Researcher: The target is the UPF0102 protein NFA_41430 from Nocardia farcinica, and the binder is a 74-residue minibinder.

Target sequence: MASATILARVGDKQALGAHGEELAARFLRDAGMEIVARNWRCRYGELDLIARDAQTTAFVEVKTRRGLGFGTPAEAVTFTKRQRIRRLALLWLAEQDGPWQQIRFDVVSVLMTPGHRPVIDHLKAVF

Starting binder: EKLYAVFLRARSRLRKHLSATTDKAAIKQGIKDFVEFMTDYYDENKDKDNDQDDLDNFHKEYDAFFRELFKVLQ

Predicted starting complex, target first:
Amino acid sequence: MASATILARVGDKQALGAHGEELAARFLRDAGMEIVARNWRCRYGELDLIARDAQTTAFVEVKTRRGLGFGTPAEAVTFTKRQRIRRLALLWLAEQDGPWQQIRFDVVSVLMTPGHRPVIDHLKAVF
Amino acid sequence: EKLYAVFLRARSRLRKHLSATTDKAAIKQGIKDFVEFMTDYYDENKDKDNDQDDLDNFHKEYDAFFRELFKVLQ
């Protein structure tokens, strides 16, 4: 029973994250961006969303939270996570055809409050 | 060997490679090889006996070198 409860809690986090990423992707599309890749993986990790915003390629980290968000500012991506995202972005870029004129690193914060619409904040060029 | 010293040598080798070729596939492969090598080396050595000043320099200079590599891929 304890093992099933622990696995259920892990599954809930993954389902929450997957739902948050879907909401983020729809939000970005509605804002006129093209989703180039979702959950791009290599042996060193994963990039959440890669999107085209005009001539800029945005590497988008999605931060999904449940609750009321009291007193918590949008969580900053840690220094270590920023370094990993940059490494993964270079690996992705090296596999693509053609030069990219501009790149940026964005965060989309998704707050899901039961009984309310999700609150989505898109923070452009945050690292 | 210490992480910062390995980074400096690997960066120098990649810079030489990039200056010696205009072949886009070779450029991309060199960047990929560098990022993979440094990621593996860092993961294996970040918790070992590294001087803190060297670790600080590594993170700062690696971050700056990422920006250089992004410009190369333009």

What does the site look like?

Modeller: It centres on a target helix carrying the hydrophobic L90, L91 and L93 beside the positively charged R86 and R87. Strand residues I103 and F105 and loop residues R43, Y44 and W100 extend it. The binder faces it with its second and third helices. All structures and binding effects here are computed predictions, not measurements.

Researcher: Each round is compared with the baseline, the best design so far, initially the starting binder. Where does the L69W variant land?

Modeller: Far below it in predicted binding. The binder's L69, in helix 3, rests against target L90, and with tryptophan no reliable binding mode emerges. The large ring probably cannot fit where leucine does.

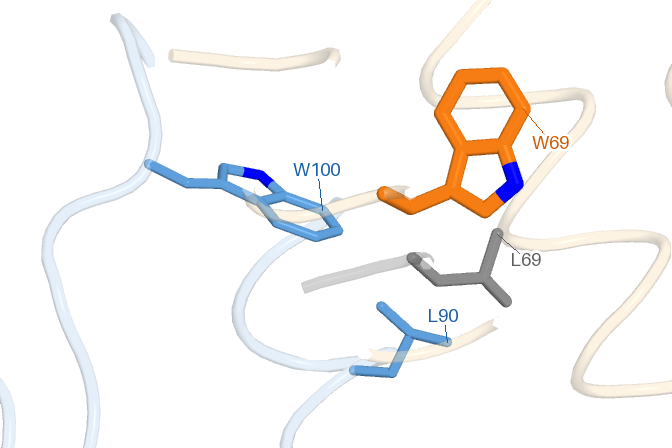
L69W beside target L90 and W100, with the old side chain gray, the new one orange and target residues blue. Here and below, any dashes link polar atoms that lie close in one sampled model; only those that persist from model to model count as bonds in the text.

Researcher: Can you tell me whether V35D/H59L improves or worsens binding?

Modeller: It is predicted to worsen it greatly. The binder's V35, in helix 2, nestles against target R87, L90 and L91, while H59, in helix 3, touches target F79 and hydrogen-bonds through its backbone to Q83. The variant has no dependable placement. Burying a charge against leucines is a plausible cause, but neither substitution is tested alone.

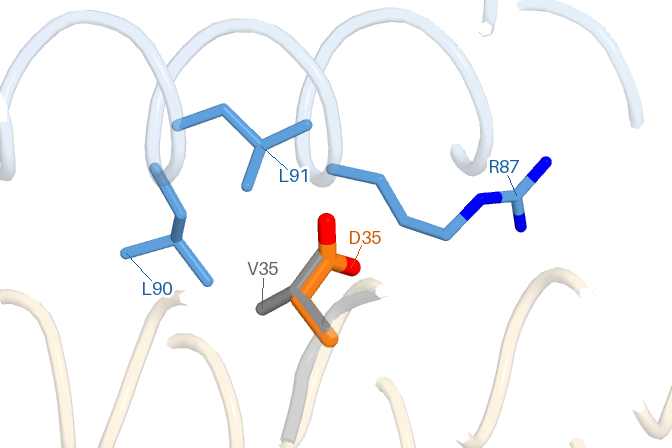
V35D laid onto the earlier design's pose, with target R87, L90 and L91.

Researcher: Does K28A/Q74W make the binder less effective?

Modeller: No, about equally effective, as modelled. In binder helix 2, alanine keeps K28's contact with target A94 but loses its hydrogen bond to the Q96 backbone. At the binder's tail, Q74 only grazes target W100 and Q101, whereas tryptophan lies against W100. The effects may cancel or both be small, and neither substitution is kept.

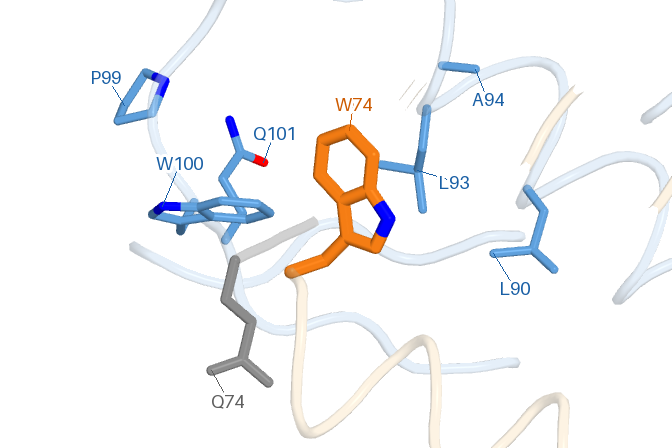
Q74W with target residues including L93, P99, W100 and Q101.

Researcher: Does T39W/D40I show enhanced affinity over the baseline?

Modeller: No, predicted affinity is diminished. In binder helix 2, T39 touches target Y44 and hydrogen-bonds to R87. Tryptophan loses that bond while spreading over Y44, R84, R87 and L88. Isoleucine gives up the binder D40's salt bridge to target R43 and its hydrogen bond and packing with Y44. The added bulk apparently does not repay the lost polar contacts, though either substitution could be responsible.

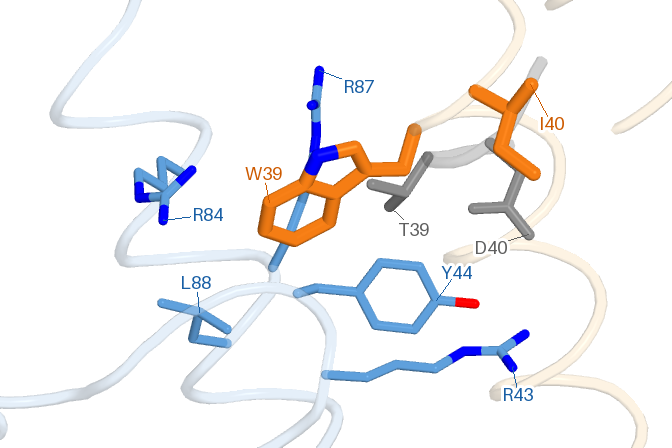
T39W/D40I with target R43, Y44, R84, R87 and L88.

Researcher: Where does K28I/L69I land relative to the baseline?

Modeller: On par in predicted binding, so the baseline stays. The binder's I28 keeps target A94 and trades the Q96 backbone hydrogen bond for contact with W100. Its I69 still meets target L90, although the neighbouring binder F70 loses target A89. Position 69 seems to accept a side chain of leucine's size.

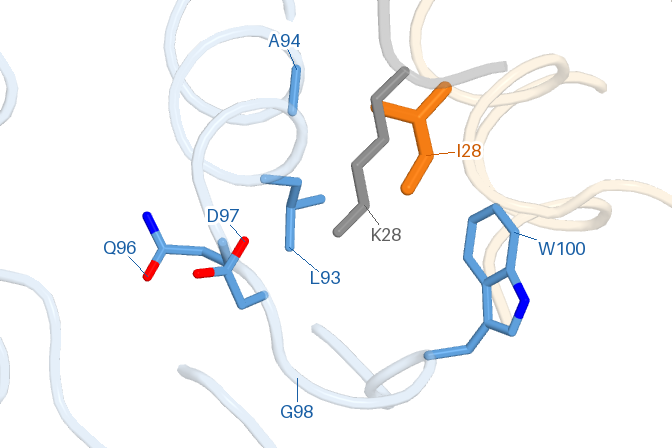
K28I with target residues including A94, Q96 and W100.

Researcher: Does K28I alone improve or worsen binding?

Modeller: It worsens predicted binding. The binder's lysine reaches target A94 and Q96, but the isoleucine variant cannot be placed with confidence. The contacts do not explain why the same substitution is tolerated alongside L69I.

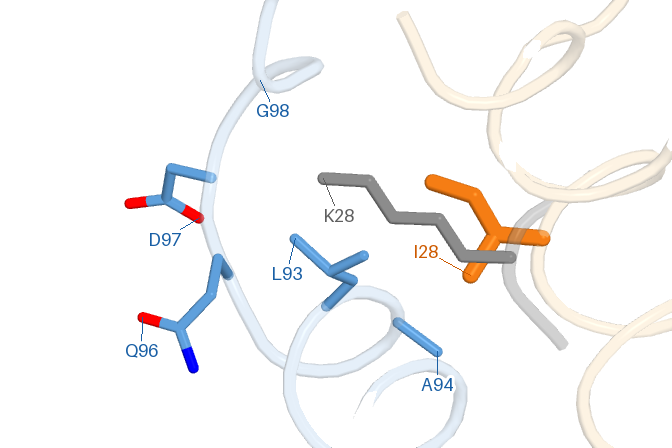
K28I with target L93, A94, Q96, D97 and G98.

Researcher: Does D40M render the binder less effective?

Modeller: No, it is expected to bind about as well, and is not carried forward. Methionine loses the aspartate's links to target R43 and Y44, but the binder's D43 gains a salt bridge with target R84. One charge pair may be standing in for another.

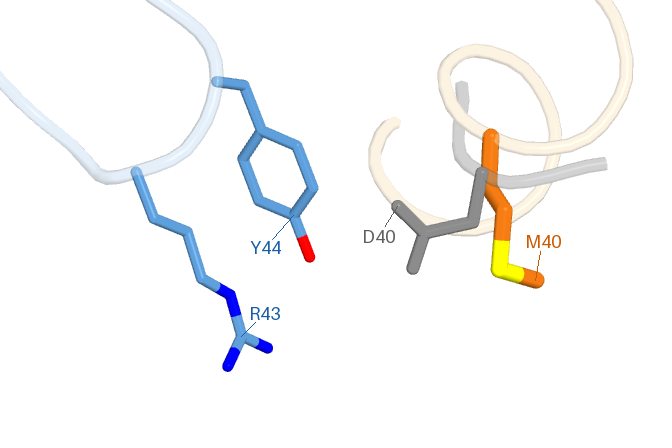
D40M with target R43 and Y44.

Researcher: Does the E36S variant show enhanced affinity?

Modeller: No, computed affinity is comparable, so E36 stays in binder helix 2. Serine gives up the salt bridge to target R43, but remains against Y44 and adds a hydrogen bond to it, while the binder's K32 picks up target A94. That salt bridge appears replaceable.

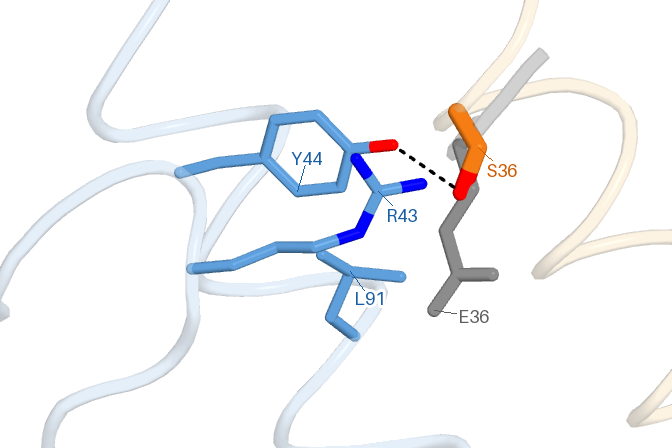
E36S with target R43, Y44 and L91.

Researcher: Where does H59M/F70W fall against the baseline?

Modeller: Below it in the predictions, with no trustworthy bound arrangement. In binder helix 3, H59 meets target F79 and Q83, and F70 fits among target R86, A89, L90, L93, I103 and F105. Tryptophan may overfill that pocket, but its effect cannot be separated from the methionine's.

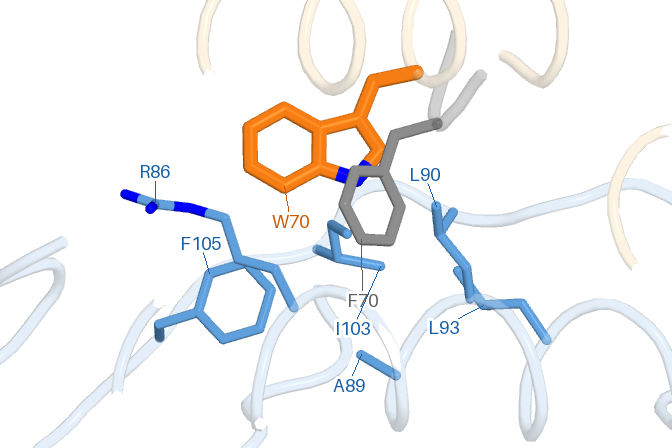
F70W with target R86, A89, L90, L93, I103 and F105.

Researcher: Can you tell me whether V35W/E36D helps or harms binding?

Modeller: It is predicted to harm it, and the binder's placement becomes uncertain. Tryptophan may crowd the space that valine fills against target R87, L90 and L91. Aspartate keeps glutamate's charge but has less reach toward target R43 and Y44. Either could contribute.

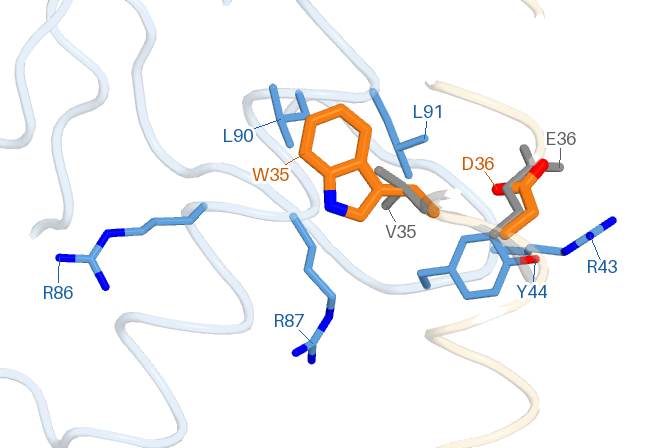
V35W/E36D laid onto the earlier design's pose, with target R43, Y44, R86, R87, L90 and L91.

Researcher: Does V35Y leave the binder less effective?

Modeller: Yes, far less effective by prediction, with no convincing complex. This round isolates binder position 35. Together with the aspartate and tryptophan variants, it suggests that the surface formed by target R87, L90 and L91 suits a small, nonpolar side chain.

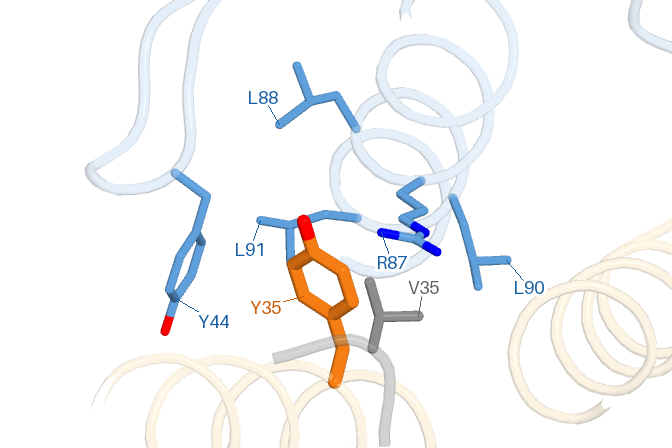
V35Y with target Y44, R87, L88, L90 and L91.

Researcher: Does K16R enhance affinity over the baseline?

Modeller: No, modelled affinity is comparable. Position 16 lies in binder helix 1, the charge is unchanged, and neither side chain makes lasting contact with the target. The starting binder remains the baseline.

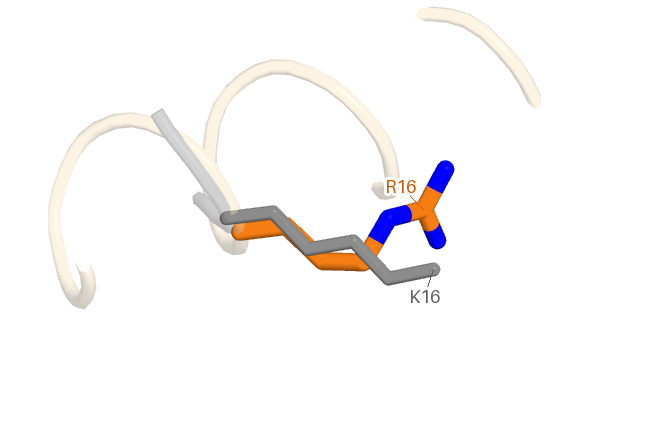
K16R, with no target residue close enough to be drawn.

Researcher: Where does the R67I variant land?

Modeller: Above the baseline in predicted binding, and it takes over that role. In binder helix 3, R67 holds a positive charge near target R86. Isoleucine makes no persistent target contact here, so relief of repulsion is a plausible reason. Elsewhere, the binder's D63 gains contact with target F79, and its T39 loses the hydrogen bond to target R87.

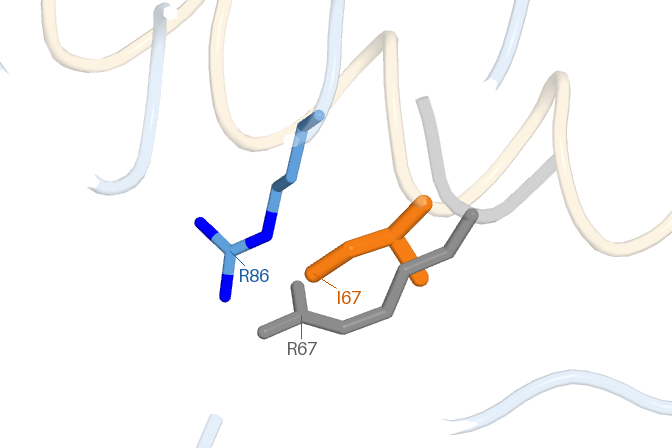
R67I with target R86.

Researcher: On that background, does L3I improve or worsen binding?

Modeller: It greatly improves predicted binding and is carried forward. Neither leucine nor isoleucine at this position in binder helix 1 engages the target. Elsewhere, the binder's K28 gains a salt bridge with target D97, and its K32 settles against target L91 and A94. Binder K24 and K28 leave target W100, and binder H59 loses a hydrogen bond to target Q83. Altered packing within the binder might shift its helices, but the contacts do not explain so large a gain.

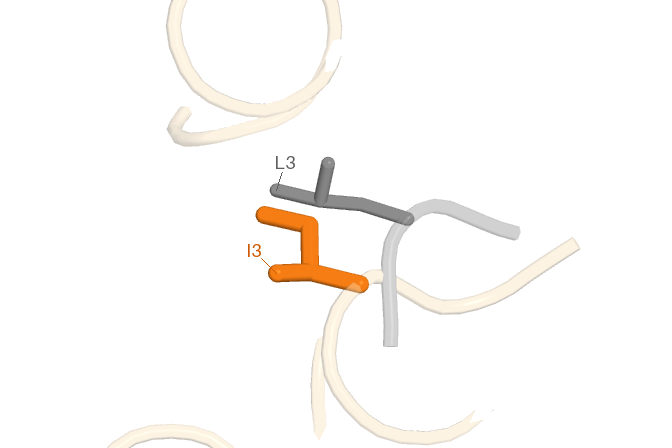
L3I, with no target residue near enough to be shown.

Researcher: Does Y62L/F70L render the binder less effective?

Modeller: No, it is predicted to be more effective, and both helix 3 substitutions join the baseline. The binder's Y62 leans on target R87, whereas leucine only brushes Q83 and R87. Going into this round, the binder's F70 lies against target L93, W100, Q102 and I103. Leucine instead meets R86, L90, I103 and F105, much of the pocket phenylalanine occupies in the starting design.

Binder K24 and K28 also regain target W100, and binder I31 reaches target L90, while the previous round's new salt bridge and K32 contacts disappear. Smaller side chains may let the helices seat better, but neither substitution can be credited alone.

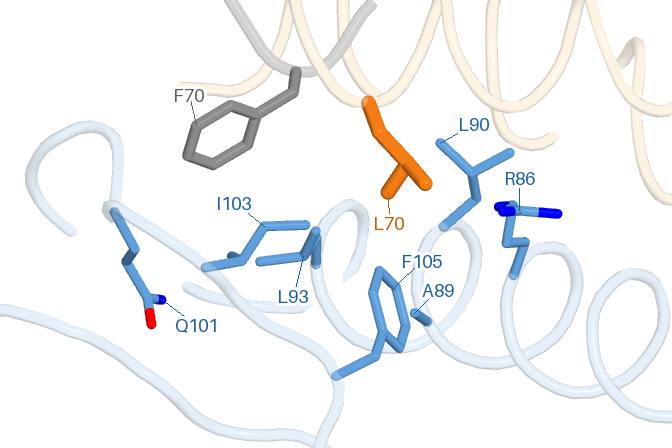
F70L with target residues including R86, L90, I103 and F105.

Researcher: Does the I67K variant show enhanced affinity over this baseline?

Modeller: No, predicted affinity is comparable, so isoleucine stays. The binder's I67 now touches target R86, and lysine keeps that contact while bringing a positive charge close again. Simple repulsion is therefore an incomplete explanation for R67I. Arginine's particular shape, or the changed background, may matter.

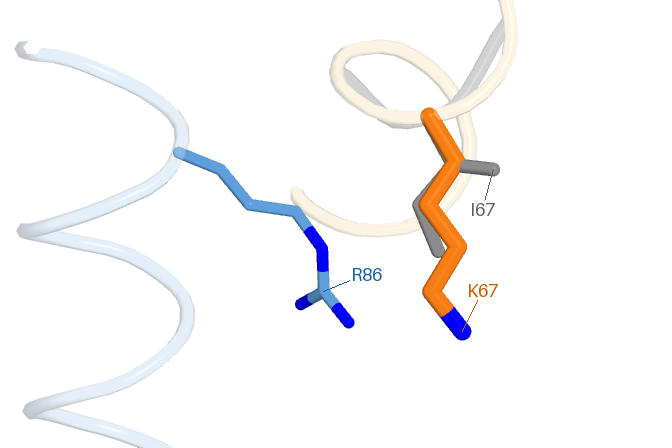
I67K with target R86.

Researcher: Where does H59I land relative to the baseline?

Modeller: On par in computed binding, so it is not kept. Isoleucine adds contact with target F79 and retains the hydrogen bond to target Q83. That bond comes from the binder's backbone, which may be why the side chain can change.

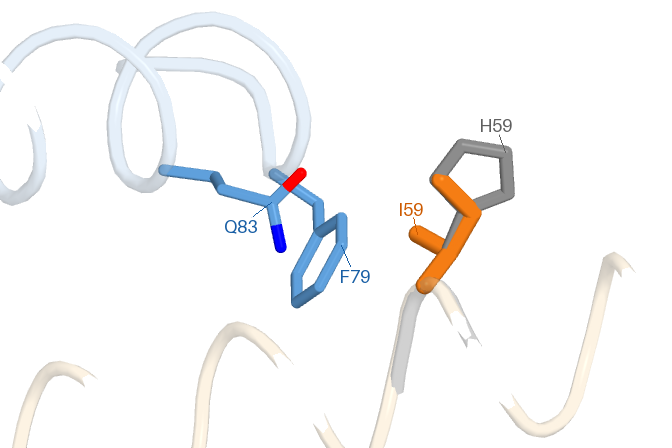
H59I with target F79 and Q83.

Researcher: Which design is best overall?

Modeller: The one carrying L3I/Y62L/R67I/F70L. It is predicted to bind far better than the start, with a confidently modelled interface.

Final binder: EKIYAVFLRARSRLRKHLSATTDKAAIKQGIKDFVEFMTDYYDENKDKDNDQDDLDNFHKELDAFFIELLKVLQ

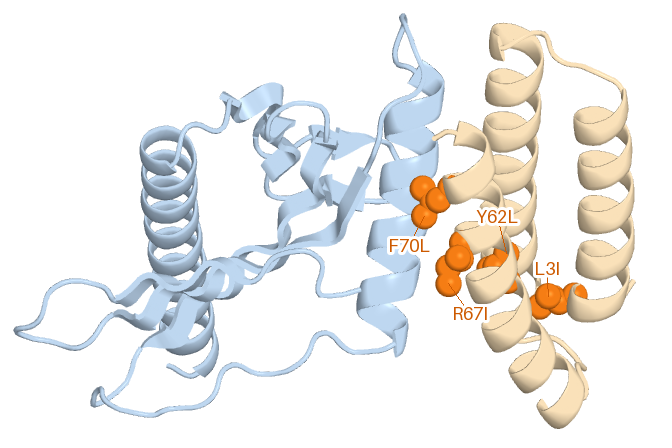
The whole final complex, with the target pale blue, the binder pale orange and the side chains of L3I/Y62L/R67I/F70L as orange spheres.

Researcher: What does this target want from a binder?

Modeller: The predictions favor a closely fitted hydrophobic core around target L90, supplied by binder I31, V35, F66, L69 and L70. Position 35 does best small and nonpolar, and position 69 leucine-sized. Leucine at 70, favored together with leucine at 62, reaches target I103 and F105. Binder K24, K28 and L73 cover target W100 with their hydrocarbon portions, and isoleucine is favored at binder position 3, away from the interface.

Around that core, acidic and polar side chains meet the target's arginines: binder D63 pairs with R86, D40 with R43, and T39 hydrogen-bonds to R87. Binder positions 36, 40 and 59 tolerate some change. Opposite target R86, the predictions prefer isoleucine to arginine at position 67, though lysine is tolerated in the final background. They disfavor large aromatic rings at 35 and 69 and, less certainly because the evidence comes from paired substitutions, a charge at 35 or tryptophan at 39 or 70.